The starting design is a nanobody that sits against helices and neighbouring loops of the chemotaxis protein CheY from an uncultured archaeon.

Target sequence: MPENLASVKHKRVLLAEDNELNRKVTLAMLKHLGYRADTVLNGIDVLLALKHKQYDLILMNVGLPVMDGLEATRQIRKLFRNGPKIIAVTAYALPGMKQKCLEAGMDDFIIKPVRLDELGTVLRNQLSHFGT

Starting nanobody: QVQLQESGGGLVQAGGSLRLSCAVSGISLDRRLTYWYRQAPGKQRELVAIILIDGGTKYADSAKGRFTISRDNTKNTVYLQMDNLKPEDTAVYYCNAIDKGDVYWGQGTQVTVSS

Predicted complex (target, then binder):
């Protein structure tokens, strides 16, 4: 029996994405994969959401308004000692972007457009361990 | 007890300036994330400006080039200098601070920009 469906339902995902179409499409993908997600539209609201609920993973659009996803991640790592996994979602595959994401404290990244198979793989990889 | 108290709002003609102040007691603003939201009637609140923990500043596109957030740690006060005001800047402005995961809000100060 695949344990993954019950295991996935125990995992909470925060989607930080300001573009309405991208947000709706990504939520539909998350639902298809068996996740539930809460959404926020900017980097400050990521921080507020973390105050109110424990999240296992954040899908963090790098291009968030006001405080972008890299800076939001830096602030999270300063404010929360054992914060969630953070996956960058970015439109750019520029040289050095992976290093910038790692230096900000992100755990992985996805290049837009978000594809269902890639999203599923990244989420499973980041959420697969128990109490390690 | 943590208290945030905004002042400096009022009625101003388009193109004018206002300086909002947010006096904070109960926590030190040094190395604290502080920011301004605004909310116009019938609209969702909008994040306007941030001072990051390391002191850097960020602005909404609607505020860039016109608004400046700053902090005076000796007075434990955050400021929002608003220049070249437009009618669409009309809103209640709230200062906020985050300390140890807690979020503190002020009561707000009304800014009204007449055409």

All structures and changes in binding described here are predictions, not measurements. Residues are numbered sequentially along each chain, without an antibody scheme.

The binder's Leu33 and Tyr35 in CDR1, framework Leu47 and Ile50 in CDR2 gather around target Ile44. CDR2 also reaches target Val66, Met67, Glu71, Gln75, Lys78 and Leu79, while CDR3 meets target Leu47, Leu48 and Lys51. Each mutant is built on and compared with the current lead, initially this design.

The first mutant is p.Leu52Tyr, at a CDR2 leucine that rests against target Glu71 and Gln75. It ranks far lower and is dropped. No reliable bound structure emerges, so crowding by the larger ring is only a possible cause.

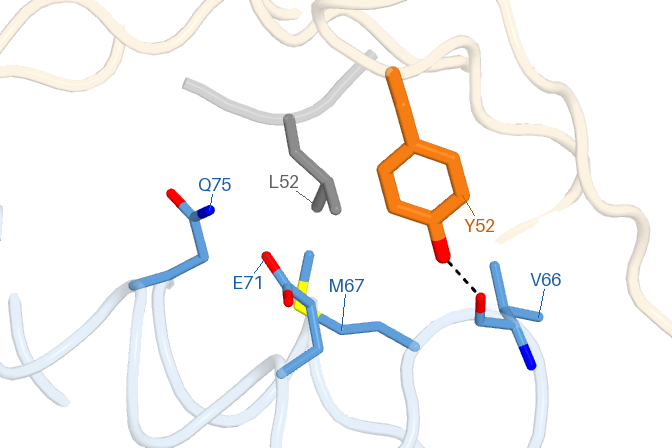
The p.Leu52Tyr swap with target Val66, Met67, Glu71 and Gln75; close-ups show the old side chain in gray, the new in orange and target residues in blue. Only one of the repeated predictions is pictured each time, with dashes for its possible hydrogen bonds; the text counts only contacts that most of the models share.

Next comes p.Ile53Val/p.Lys58Arg in CDR2. Ile53 touches target Gln75, Lys78 and Leu79, with a backbone hydrogen bond to Gln75, and Lys58 lies against target Val66. Predicted affinity rises, making this the current lead. Val53 gives up only the Lys78 contact, while Arg58 keeps Val66 and adds a salt bridge to target Glu71. That bridge may help, but neither swap is tested alone.

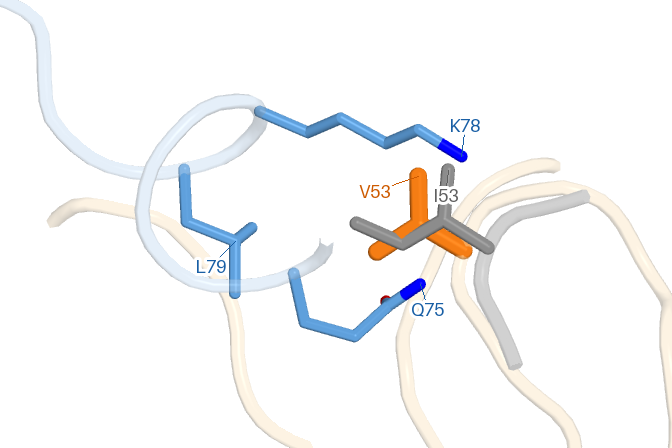
The p.Ile53Val swap with target Gln75, Lys78 and Leu79.

In CDR1, p.Leu33Met replaces a leucine touching target Ile44 and Gln75. Predicted binding is much weaker, and the mutant cannot be placed with confidence. Methionine is also hydrophobic, but its flexible, unbranched chain may not reproduce leucine's fit.

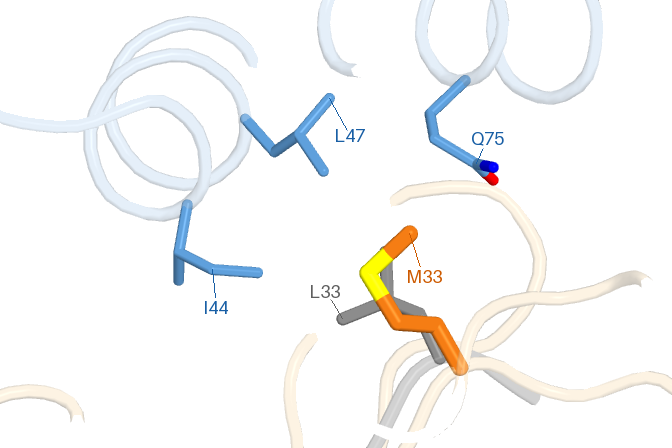
The p.Leu33Met swap with target Ile44, Leu47 and Gln75.

The mutant p.Leu33Trp/p.Arg58Lys changes that same leucine along with the arginine that contacts target Val66 and Glu71. It is predicted to destabilize the complex greatly, and its placement is uncertain. Tryptophan may be too bulky here, though its effect cannot be separated from the other swap's.

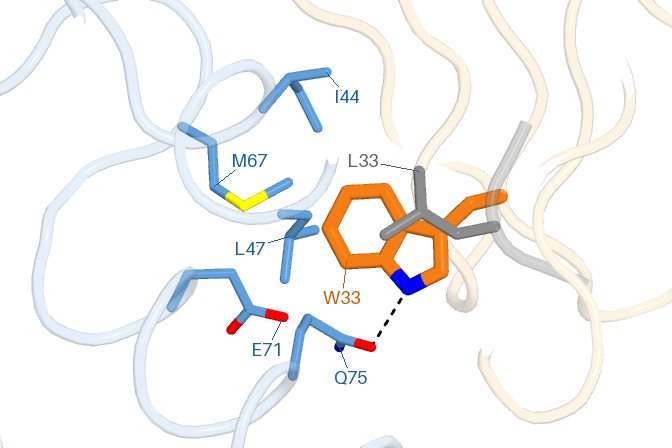
The p.Leu33Trp swap with target Ile44, Leu47, Met67, Glu71 and Gln75.

In CDR3, p.Gly101Arg puts a long, positive side chain where glycine only grazes target Lys51. Predicted affinity rises sharply, and the mutant becomes the current lead. Arg101 also just brushes Lys51, so direct contacts do not explain the gain. Replacing a flexible glycine might steady the loop, or the added charge might act at a distance.

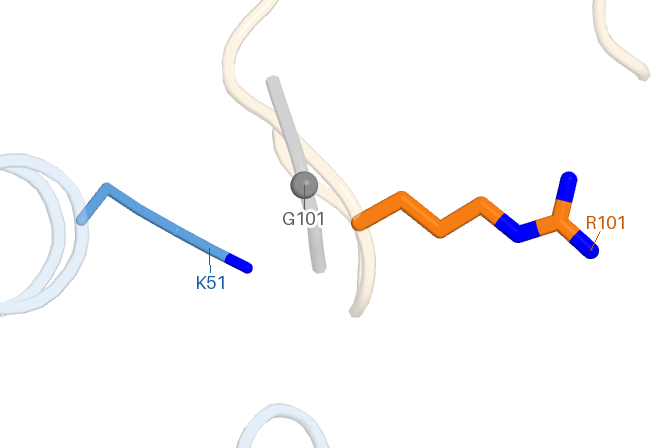
The p.Gly101Arg swap with target Lys51.

With p.Leu33Ile/p.Ile98Val, the leucine beside target Ile44 and Gln75 changes together with a CDR3 isoleucine that leans on target Leu47. The mutant ranks far lower and yields no trustworthy pose. One swap moves a branch point and the other shortens a side chain, so either could loosen the packing.

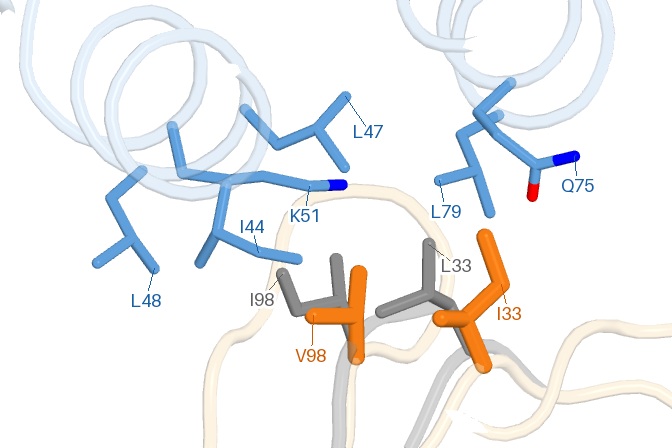
The p.Leu33Ile/p.Ile98Val mutant laid onto the earlier design's pose, with target Ile44, Leu47, Lys51 and Gln75.

The swap p.Ile50Tyr alters a CDR2 residue nestled against target Ile44, Val66 and Met67. Predicted affinity falls steeply. Tyr50 keeps Val66 and Met67 but loses Ile44. Although new contacts form elsewhere, binder Leu33 and Leu52 both leave target Gln75, and Leu52 also leaves target Glu71. The ring seems to shift the interface instead of fitting this hydrophobic patch.

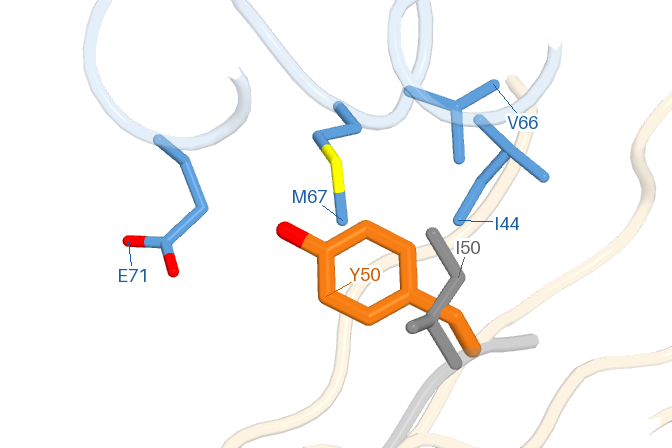
The p.Ile50Tyr swap with target Ile44, Val66, Met67 and Glu71.

Back in CDR3, p.Arg101Lys exchanges the arginine that skims target Lys51 for another positive residue. Predicted binding is stronger, and this is now the current lead. Lys101 makes equally marginal contact, which leaves its advantage unexplained. Both residues fit the idea that a side chain or a positive charge is useful here.

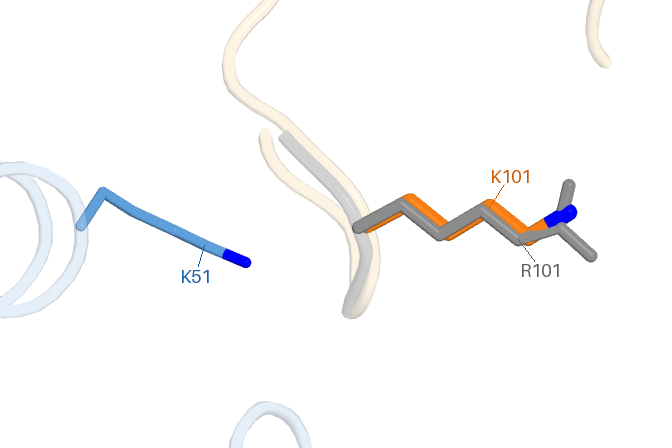
The p.Arg101Lys swap with target Lys51.

The mutant p.Leu33Ile/p.Leu52Tyr replaces two leucines. In the current lead, Leu33 touches target Ile44, Gln75 and Leu79, and Leu52 touches target Met67, Glu71 and Gln75. The pair is predicted to destabilize the complex severely. No dependable structure shows why, though both swaps could disturb packing around Gln75.

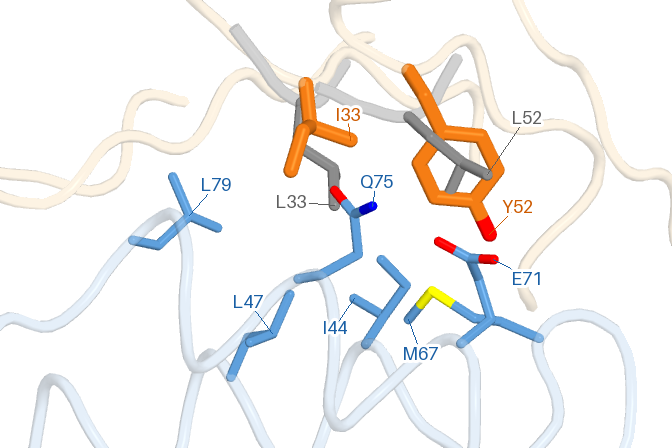
The p.Leu33Ile/p.Leu52Tyr mutant laid onto the earlier design's pose, with target Ile44, Met67, Glu71, Gln75 and Leu79.

Next, p.Asp99Glu lengthens a CDR3 residue that has a backbone hydrogen bond to target Lys51. Predicted binding is far weaker. Glu99 holds no steady contact, binder Lys100 loses its own backbone bond to Lys51, and binder Trp105 leaves target Leu48. Since the charge is unchanged, the shorter aspartate probably supports the loop's shape.

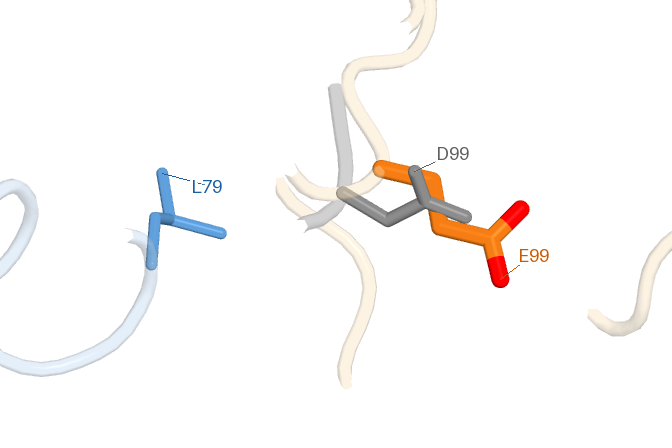
The p.Asp99Glu swap with target Leu79.

On its own, p.Leu33Ile reshapes the side chain lying against target Ile44, Gln75 and Leu79. Predicted affinity falls. Ile33 retains only Gln75, and binder Leu52 and Val53 lose their hold on that residue, including the backbone hydrogen bond. Binder Tyr37 and Ile98 gain contacts with target Ile44 and Lys51, respectively, without making up the loss. As leucine and isoleucine are the same size, shape appears to be what matters.

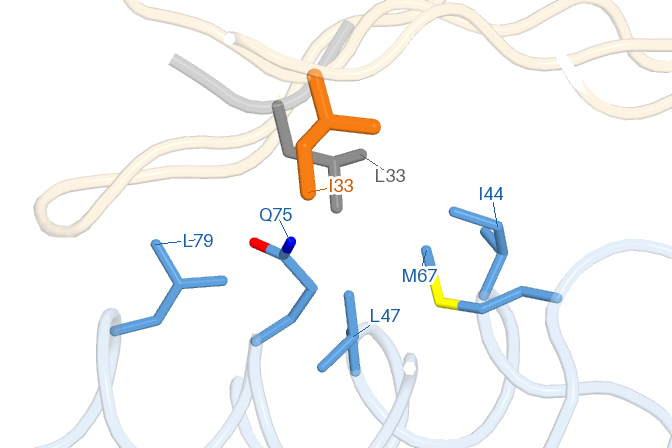
The p.Leu33Ile swap with target Ile44, Leu47, Met67, Gln75 and Leu79.

The mutant p.Leu33Lys/p.Asp99Glu changes the same leucine and the aspartate bonded to target Lys51. It ranks far lower, with no convincing bound arrangement. A charge beside target Ile44 is plausibly unfavorable, but p.Asp99Glu alone already causes a large drop, so lysine's share is unknown.

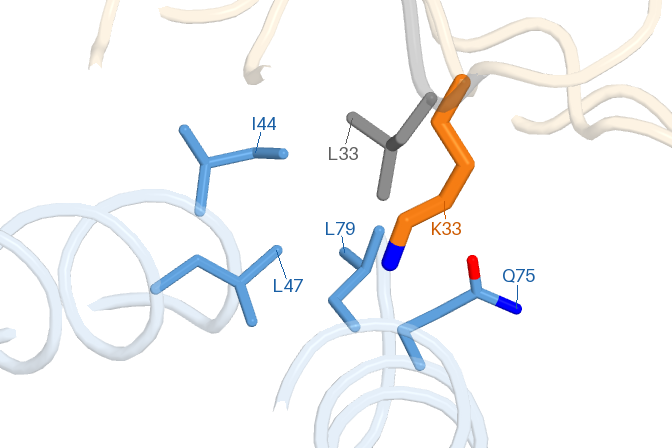
The p.Leu33Lys swap laid onto the earlier design's pose, with target Ile44, Leu47, Gln75 and Leu79.

The pair p.Val53Ile/p.Arg58Lys restores the starting CDR2. Val53 now touches target Gln75, Lys78 and Leu79 and has the backbone bond to Gln75, while Arg58 meets target Val66 and Glu71. The mutant ranks higher and becomes the current lead. Ile53 keeps the bond and its contacts with Lys78 and Leu79 but no longer packs against Gln75, and Lys58 keeps only Val66. The salt bridge to Glu71 therefore looks dispensable. The opposite swaps helped when binder position 101 was glycine, so context may matter, but the contacts do not explain the reversal.

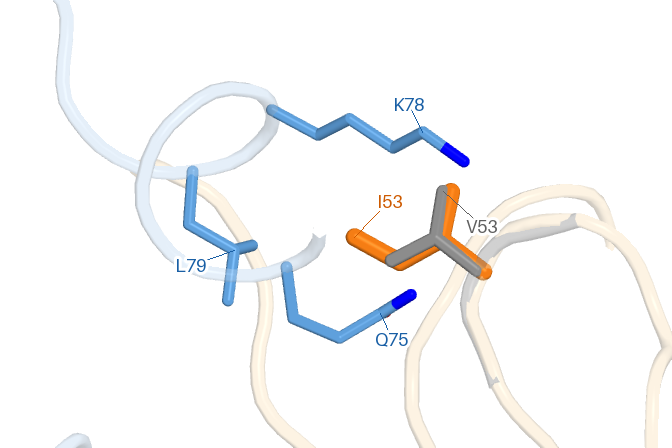
The p.Val53Ile swap with target Gln75, Lys78 and Leu79.

The swap p.Leu52Phe introduces a ring where leucine meets target Glu71 and Gln75. Predicted binding is weaker. Phe52 keeps both contacts and adds target Met67, and other contacts appear elsewhere, but binder Ile53 loses its bond to Gln75 and its packing against target Lys78 and Leu79. Together with the tyrosine result, this suggests that a ring here displaces its neighbours.

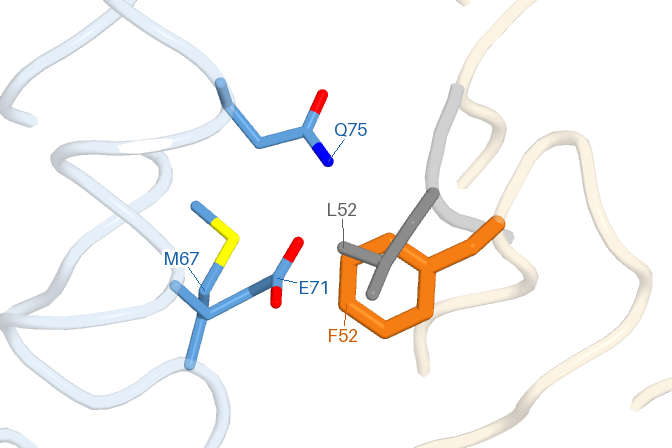
The p.Leu52Phe swap with target Met67, Glu71 and Gln75.

In p.Tyr35Trp/p.Ile50Arg, both original residues touch target Ile44, and Ile50 also reaches target Val66 and Met67. Predicted affinity falls sharply, and the binding mode is unresolved. Extra bulk, a charge in a hydrophobic patch, or both could be responsible.

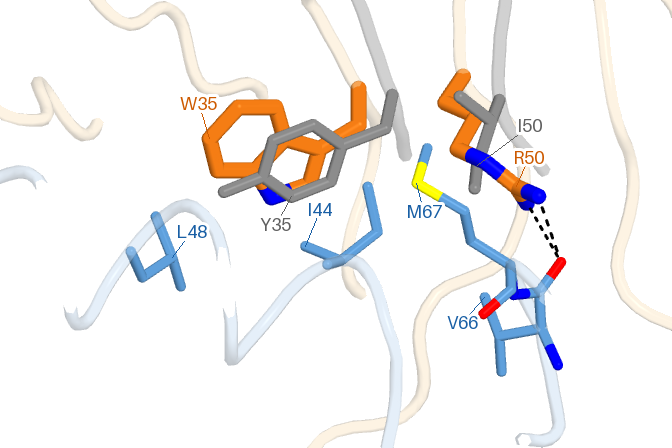
The p.Tyr35Trp/p.Ile50Arg swaps with target Ile44, Leu48, Val66 and Met67.

The swap p.Lys100Arg changes a CDR3 lysine that has a backbone hydrogen bond to target Lys51 and rests on target Leu79. Predicted binding is essentially unchanged, so the current lead stays. Arg100 keeps both contacts and adds a hydrogen bond to the backbone of target Lys78, but it also approaches target Arg81. Repulsion between the positive charges may cancel the new bond.

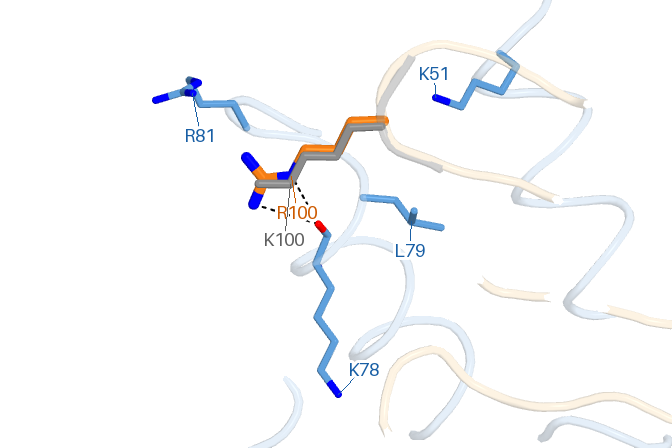
The p.Lys100Arg swap with target Lys51, Lys78, Leu79 and Arg81.

The best design overall is the one with the restored CDR2. It differs from the start only by p.Gly101Lys, yet ranks far higher and has a confidently predicted interface.

Final nanobody: QVQLQESGGGLVQAGGSLRLSCAVSGISLDRRLTYWYRQAPGKQRELVAIILIDGGTKYADSAKGRFTISRDNTKNTVYLQMDNLKPEDTAVYYCNAIDKKDVYWGQGTQVTVSS

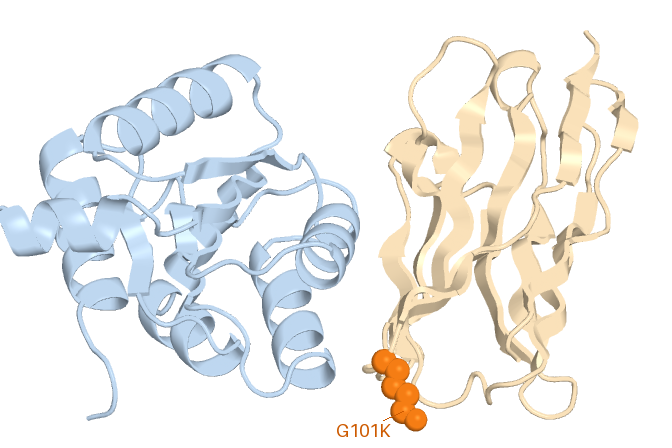
The whole final complex, with the target in pale blue, the binder in pale orange and the p.Gly101Lys side chain as orange spheres.

Against this target, the predictions favor a closely fitted hydrophobic core: binder Leu33, Tyr35, Leu47 and Ile50 over the patch formed by target Ile44, Val66 and Met67, with binder Leu52 and Ile53 along the helix bearing target Gln75. Leucine is preferred at binder positions 33 and 52, and isoleucine at 50. Positions 53 and 58 accept either isoleucine with lysine or valine with arginine, the former pair ranking higher alongside Lys101. Binder Asp54, never varied, supplies a salt bridge to target Lys78.

In CDR3, the predictions favor Asp99, lysine or arginine at 100, the backbone bonds that both positions make to target Lys51, and a positive residue, preferably lysine, at 101. They argue against aromatic rings at 50 or 52, even conservative replacements of Leu33, a longer acid at 99, and new contacts gained at the expense of those around target Gln75.